Engineer: The target is a bacterial RCK N-terminal domain-containing protein: MNWILLIGDEKFNLDVIKAIKHPDSIRCYDVNEIKNRYCVDFGTDHIFYDYDETGSILMDYERKDLKKIPFKNPHIIIMTYTSEERLRNILQHSIFPKGIYVDNDFGLIIPMEEYVRLGMPTR

The starting nanobody, numbered sequentially, is: QVQLQESGGGLVQAGGSLRLSCAASGNIFSIDARGWYRQAPGKEREFVASIRGSTKRKYADSVKGRFTISRDNAKNTVYLQMNSLKPEDTAVYYCAVDDRLFTLLPEKQDYWGQGTQVTVSS

Structure prediction before any mutation:
């Protein structure tokens, strides 16, 4: 499994994610055993959204990368996927909040709109 | 359930290099933090280095600039490249995984390897 990080302001959380329509999903649910995990199931693949409630992921960022994040109190949701094609389809066709950033965990920390325009590189 | 297998330890002269590997098997469902810890005889186990996901790295001050942690997600393996080794680096090195589902305390590592001996001679 691979991941990208979604980064928003203090109002960015799983409630925002749950309002997004996911084309071709067969079910969506909170994972009962794992606090702050939302699953979108497509049958043959899935996406997890994990909200970092403690803010501990930010503590792992180097200073040079923190400077690329424009929010005073950023919130991070980990988007974990089993299919790159699915990831790209969702980012292209679902309506995410304006102004959020993507960290592809491979050197890009950029606005979502720019990430999509660049072809959503995962490596 | 996760299983960890360390490899790459051994005997090396001061100034030399070793590369440790930690291969993980089993289900890891999120961006996890993997770390290296070491324990010398008669001392407490101490933090050496960690990586969260693919790019977010931390190091103990005693190894900064000499050790490099990296990850190969396709092989589910974390590496510790140890350069400019000193006799004080002699220890058993342990790999650990912290499953960052945010319900786990940082000091409670869920999974540990059996350890690999690193011995640095002068």
């Amino acid at each position: 499994m691979n991941w990208i990080l979604l980064i928003g302001d203090e109002k960015f959380n799983l409630d925002v994610i749950k309002a997004i329509k996911h084309p071709d999903s067969i079910r969506c649910y909170d994972v009962n055993e794992i606090k702050n995990r939302y699953c979108v199931d497509f049958g043959t693949d899935h996406i997890f959204y994990d909200y970092d409630e403690t803010g501990s992921i930010l503590m792992d960022y180097e200073r040079k990368d923190l400077k690329k994040i424009p929010f005073k109190n950023p919130h991070i949701i980990i988007m974990t996927y089993t299919s790159e094609e699915r990831l790209r389809n969702i980012l292209q066709h679902s309506i995410f909040p304006k102004g959020i950033y993507v960290d592809n965990d491979f050197g890009l920390i950029i606005p979502m709109e720019e990430y999509v325009r660049l072809g959503m590189p995962t490596r | 359930q996760v299983q960890l297998q360390e490899s790459g330890g051994g005997l090396v002269q001061a100034g030399g290099s070793l590369r440790l590997s930690c291969a993980a098997s089993g289900n890891i469902f999120s961006i996890d933090a993997r770390g290296w810890y070491r324990q010398a005889p008669g001392k407490e186990r101490e933090f050496v280095a960690s990586i969260r996901g693919s790019t977010k790295r931390k190091y103990a001050d005693s190894v900064k600039g000499r050790f490099t942690i990296s990850r190969d997600n396709a092989k589910n393996t974390v590496y510790l490249q140890m350069n400019s080794l000193k006799p004080e680096d002699t220890a058993v090195y342990y790999c650990a995984v912290d499953d960052r589902l945010f319900t786990l305390l940082p000091e409670k590592q869920d999974y540990w390897g059996q350890g690999t001996q690193v011995t640095v001679s002068s």

Analyst: Every verdict on binding is a prediction drawn from a modelled structure, and nothing is measured.

Engineer: What do Lys56Arg in the binder's CDR2 and Leu101Phe in CDR3 do?

Analyst: Predicted affinity falls. Arginine keeps lysine's salt bridges to target Asp103 and Asp105 and adds Asp65, while Phe101 finds new contacts, including target Ile57 and Ile78. But the pose shifts, and binder Arg52 stops packing against target Ile57 and Asp60, which may outweigh those additions.

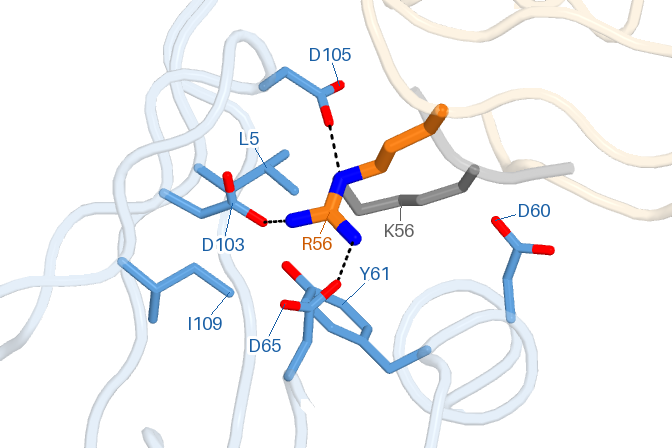
Lys56Arg near target Asp65, Asp103 and Asp105, with the old side chain gray, the new one orange and target residues blue. Only one of the repeated predictions is pictured each time, with dashes for its possible hydrogen bonds; a bond that most other predictions lack is treated as absent in the text.

Engineer: Back on the starting design, what about Thr55His in CDR2 with Leu101Val?

Analyst: That is a large predicted loss, with no reliable pose. Thr55 hydrogen-bonds to target Asp105, and histidine may fit that spot badly, though its effect can't be separated from valine's.

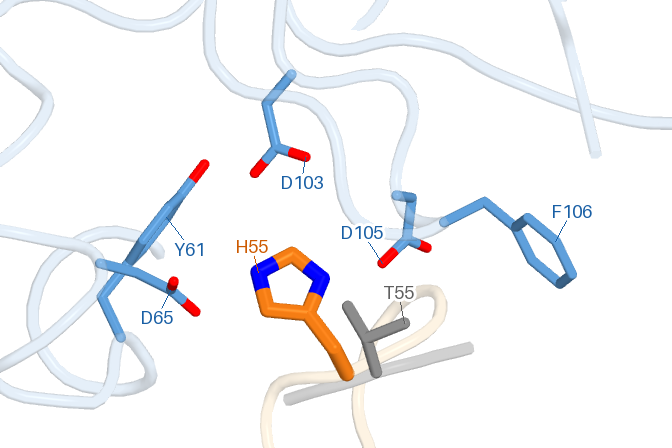
Thr55His, overlaid on the earlier pose, near target Asp105 and Phe106.

Engineer: And Ser30Pro in CDR1 with Ser54Arg in CDR2?

Analyst: Predicted affinity rises, making this the best design so far. Ser30 only grazes the target, whereas proline rests against its Trp3. Arg54 keeps serine's backbone hydrogen bond to target Asp105, adds hydrogen bonds to target Asn2 and to nearby backbone, and lies against target Trp3 and Phe106. Both substitutions cover aromatic surface, so either could help.

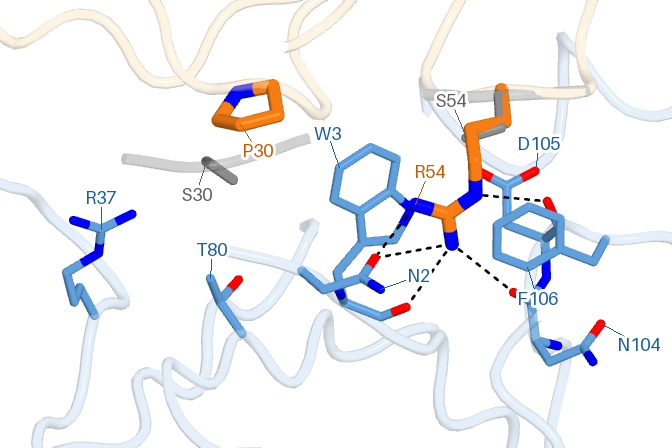
Ser30Pro and Ser54Arg around target Asn2, Trp3, Asp105 and Phe106.

Engineer: From there, how do Arg52Gly and Arg54Thr in CDR2 fare?

Analyst: They come out far behind in the prediction, and the binder's placement is uncertain. Glycine gives up Arg52's packing against target Ile57 and its salt bridge to Asp60, and threonine probably lacks the reach of Arg54.

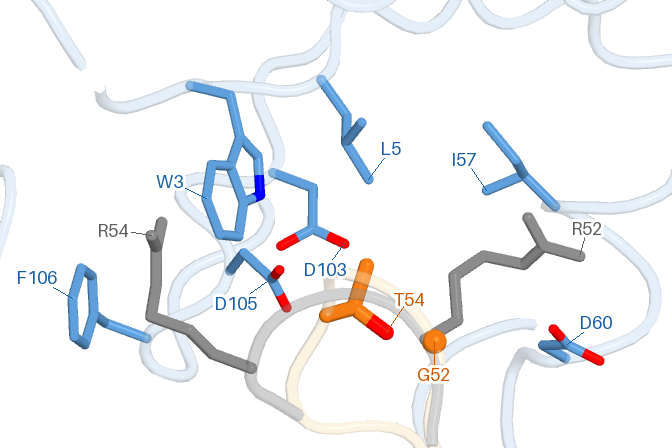
Arg52Gly and Arg54Thr, overlaid on the earlier pose, near target Trp3, Ile57, Asp60 and Asp105.

Engineer: What about Arg52Lys, with Leu104Gly in CDR3?

Analyst: This is a much poorer predicted binder, without a dependable pose. Lysine preserves the charge facing target Asp60 but changes shape, while glycine removes leucine's contact with target Asp50 and may loosen the loop. Either could be responsible.

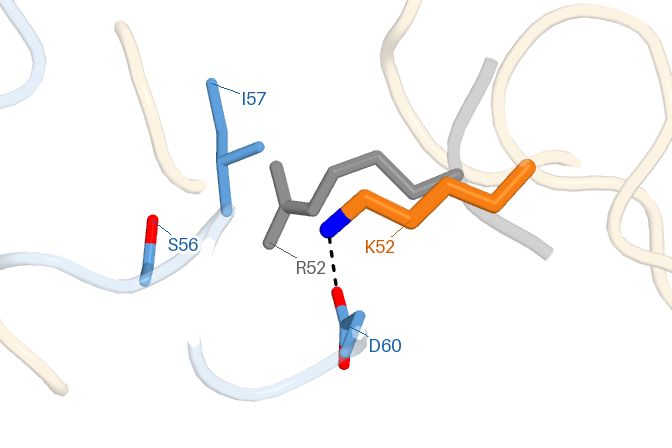
Arg52Lys beside target Ser56, Ile57 and Asp60.

Engineer: Suppose CDR2 takes Gly53Trp and Thr55Tyr?

Analyst: Predicted affinity falls sharply, and no trustworthy arrangement emerges. Gly53 just brushes target Trp3 and Asp105, and Thr55 bonds to that aspartate. Two large rings plausibly crowd this turn.

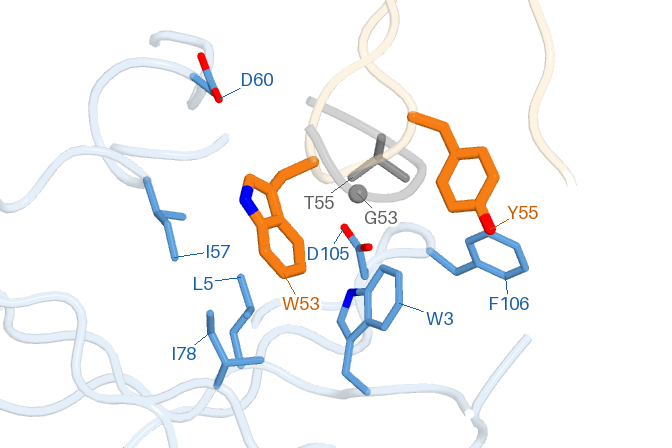
Gly53Trp and Thr55Tyr near target Trp3, Asp105 and Phe106.

Engineer: How about Ile31Phe in CDR1 with Arg52Leu?

Analyst: It's a predicted gain, and both carry forward. Phenylalanine keeps isoleucine's contacts with target Trp3 and Ile78 and extends to Leu5 and Ile57. Leu52 loses the salt bridge but still touches target Ile57 and Asp60, so a charge there appears dispensable. Together they seem to fill a hydrophobic patch better, and binder Phe29, Pro30 and Lys58 also pick up contacts.

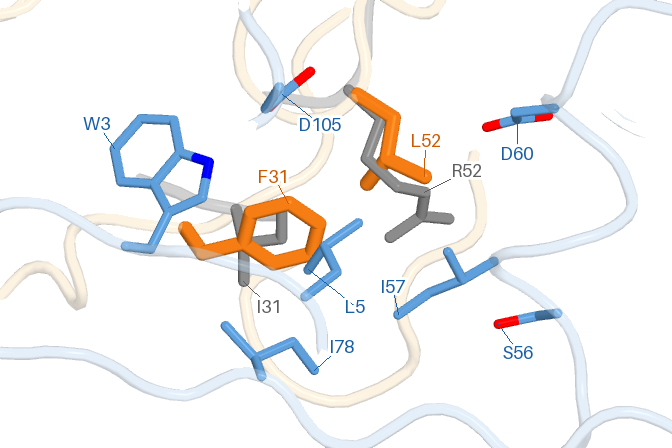
Ile31Phe and Arg52Leu among target Trp3, Leu5, Ile57, Asp60 and Ile78.

Engineer: What happens with Leu52Trp and Lys58Arg, both in CDR2?

Analyst: The pair scores below the best design so far. Trp52 reaches target Leu5, Ile57 and Ile78, but binder Phe31 loses Leu5 and Ile57, suggesting the rings compete for one patch. Arg58 also lacks lysine's salt bridge to target Asp60.

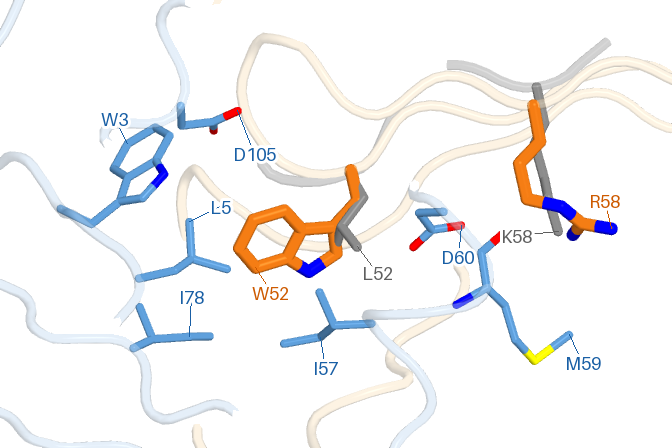
Leu52Trp and Lys58Arg near target Leu5, Ile57, Met59 and Asp60.

Engineer: And Lys58Arg paired instead with Ala33Arg in CDR1?

Analyst: That comes out ahead in the prediction and becomes the best design so far. Ala33 has no stable contact, whereas Arg33 forms a salt bridge with target Asp60. Position 58 gives up its own bridge and lies against target Met59 and Asp60, while binder Arg54 and Asn73 each lose a contact with target Trp3. The new charge pair may compensate, but neither substitution is tested alone.

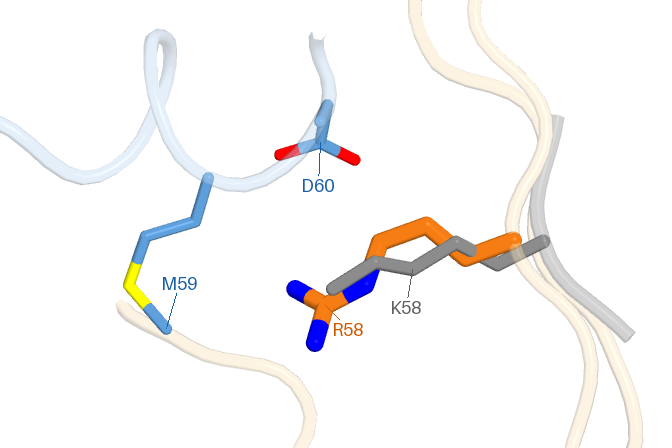
Lys58Arg beside target Met59 and Asp60.

Engineer: What do Phe31Arg and Arg58Glu do to that design?

Analyst: They bring a large predicted loss and leave the pose unresolved. Likely both chemistries are mismatched: arginine puts a charge into the hydrophobic patch, and glutamate sets an acid beside target Asp60.

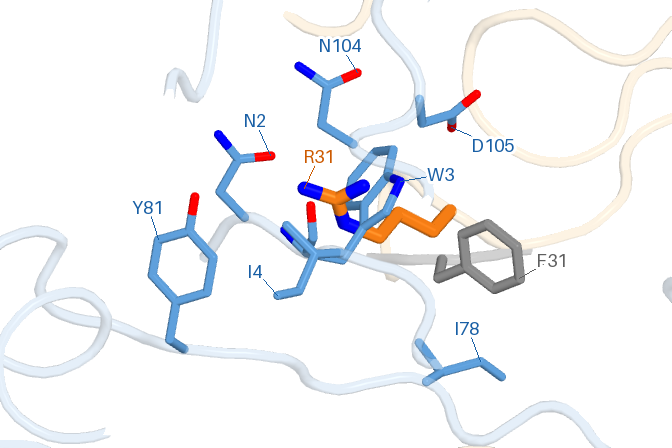
Phe31Arg, overlaid on the earlier pose, near target Trp3 and Ile78.

Engineer: How does a step with Pro30Ala and Gly53Arg go?

Analyst: It scores far below the best design so far, with no convincing placement. Alanine removes the ring that meets target Met1 and Trp3. Arginine, like tryptophan earlier, may be too large for position 53, although each comes with another substitution.

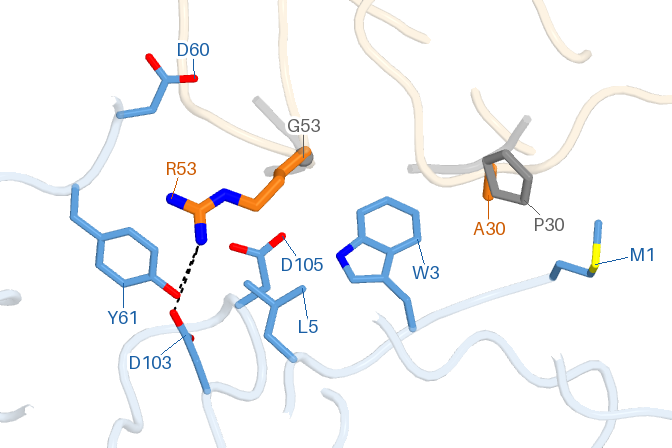
Pro30Ala and Gly53Arg near target Met1, Trp3 and Asp105.

Engineer: In CDR3, what about Leu101Ile and Thr103Pro?

Analyst: Predicted affinity is about the same, so neither is kept. By now Leu101 touches target Ile57 and makes a backbone hydrogen bond to Ser56, and isoleucine retains only the packing. Binder position 103 has no steady partner either way.

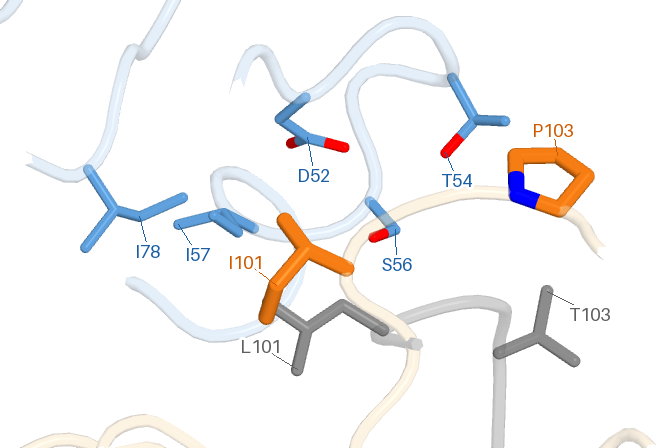
Leu101Ile and Thr103Pro with target Ser56, Ile57 and Ile78.

Engineer: And Leu101Ile with Asp110Leu, also in CDR3?

Analyst: The prediction stays roughly level, and the best design so far stands. Isoleucine again preserves the hydrophobic contact with target Ile57, which may be enough, and neither residue at binder position 110 engages the target steadily.

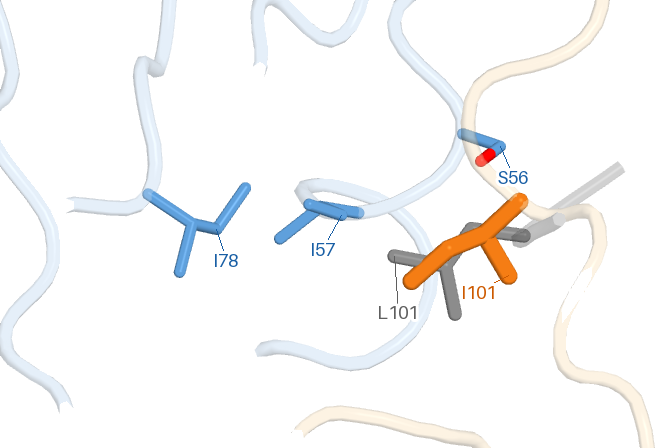
Leu101Ile beside target Ser56, Ile57 and Ile78.

Engineer: What of Thr103Pro with Leu104Ile?

Analyst: They score about even with the best design so far and aren't adopted. Binder Leu104 no longer has a stable target contact in this design, and neither replacement makes one.

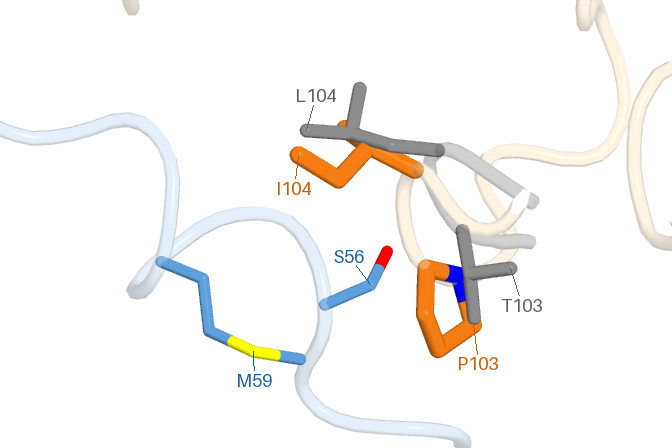
Thr103Pro and Leu104Ile with target Ser56 and Met59.

Engineer: In CDR2, how do Arg54Lys and Lys56Tyr compare?

Analyst: They make a poorer predicted binder. Lys54 keeps most of arginine's contacts but loses target Phe106. Tyr56 hydrogen-bonds to target Asp103 but forfeits lysine's salt bridges to Asp103 and Asp105, and a neutral ring probably suits that acidic cluster less well.

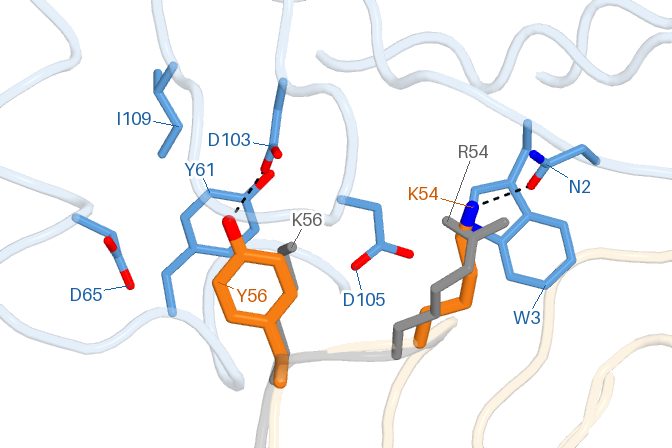
Arg54Lys and Lys56Tyr near target Trp3, Tyr61, Asp103 and Asp105.

Engineer: And Thr103Pro with Pro106Gly in CDR3?

Analyst: Predicted affinity hardly moves, and both are set aside. Pro103 only skims target Ile34, and binder position 106 has no lasting contact before or after.

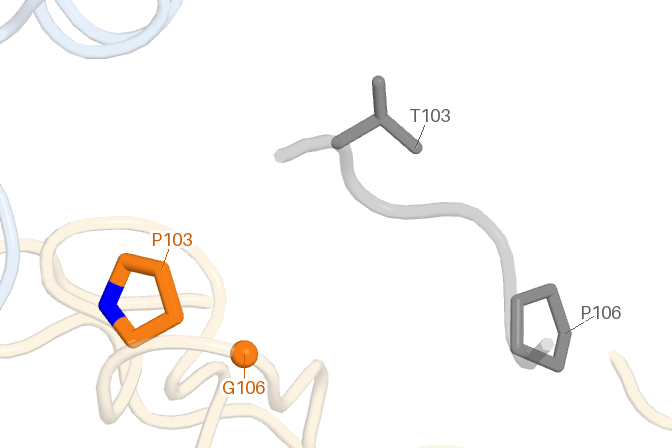
Thr103Pro and Pro106Gly, with the old binder overlaid on the new pose and no target residue near enough to draw.

Engineer: Which design is best overall?

Analyst: The one carrying Ser30Pro, Ile31Phe, Ala33Arg, Arg52Leu, Ser54Arg and Lys58Arg. It is a far better predicted binder than the start, with a confidently modelled interface: QVQLQESGGGLVQAGGSLRLSCAASGNIFPFDRRGWYRQAPGKEREFVASILGRTKRRYADSVKGRFTISRDNAKNTVYLQMNSLKPEDTAVYYCAVDDRLFTLLPEKQDYWGQGTQVTVSS

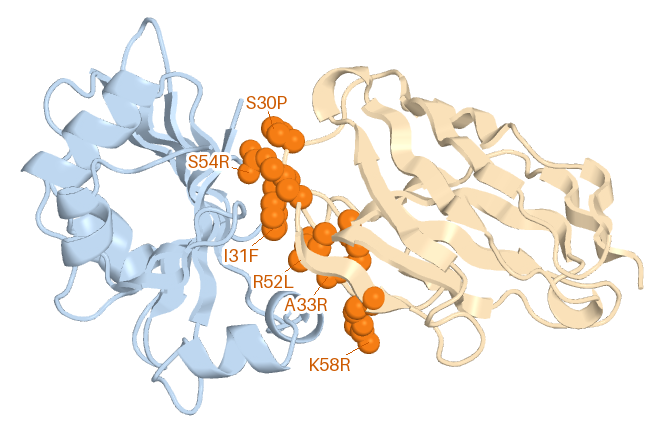
The final complex, with the target pale blue, the binder pale orange and the substituted side chains as orange spheres.

Engineer: So what does this target want from a binder?

Analyst: The predictions favor hydrophobic packing flanked by positive charge, mostly from CDR1 and CDR2. Binder Pro30, aromatic Phe31 and medium-sized Leu52 cover the target's Trp3, Leu5, Ile57 and Ile78, with binder Phe29 against target Phe48. Basic side chains at binder positions 33, 56 and 58 meet the acidic surface of target Asp60, Asp103 and Asp105. The binder's long Arg54 and small, polar Thr55 add hydrogen bonds around that Asp105. In CDR3, leucine or isoleucine at 101 suits target Ile57, while the substitutions tried at 103, 106 and 110 offer little.

Because substitutions come in pairs, the warnings are inferences. The predictions discourage bulk at binder positions 53 and 55, glycine or tryptophan at 52, charge at 31, an acid at 58, shortening Arg54 and neutralizing Lys56.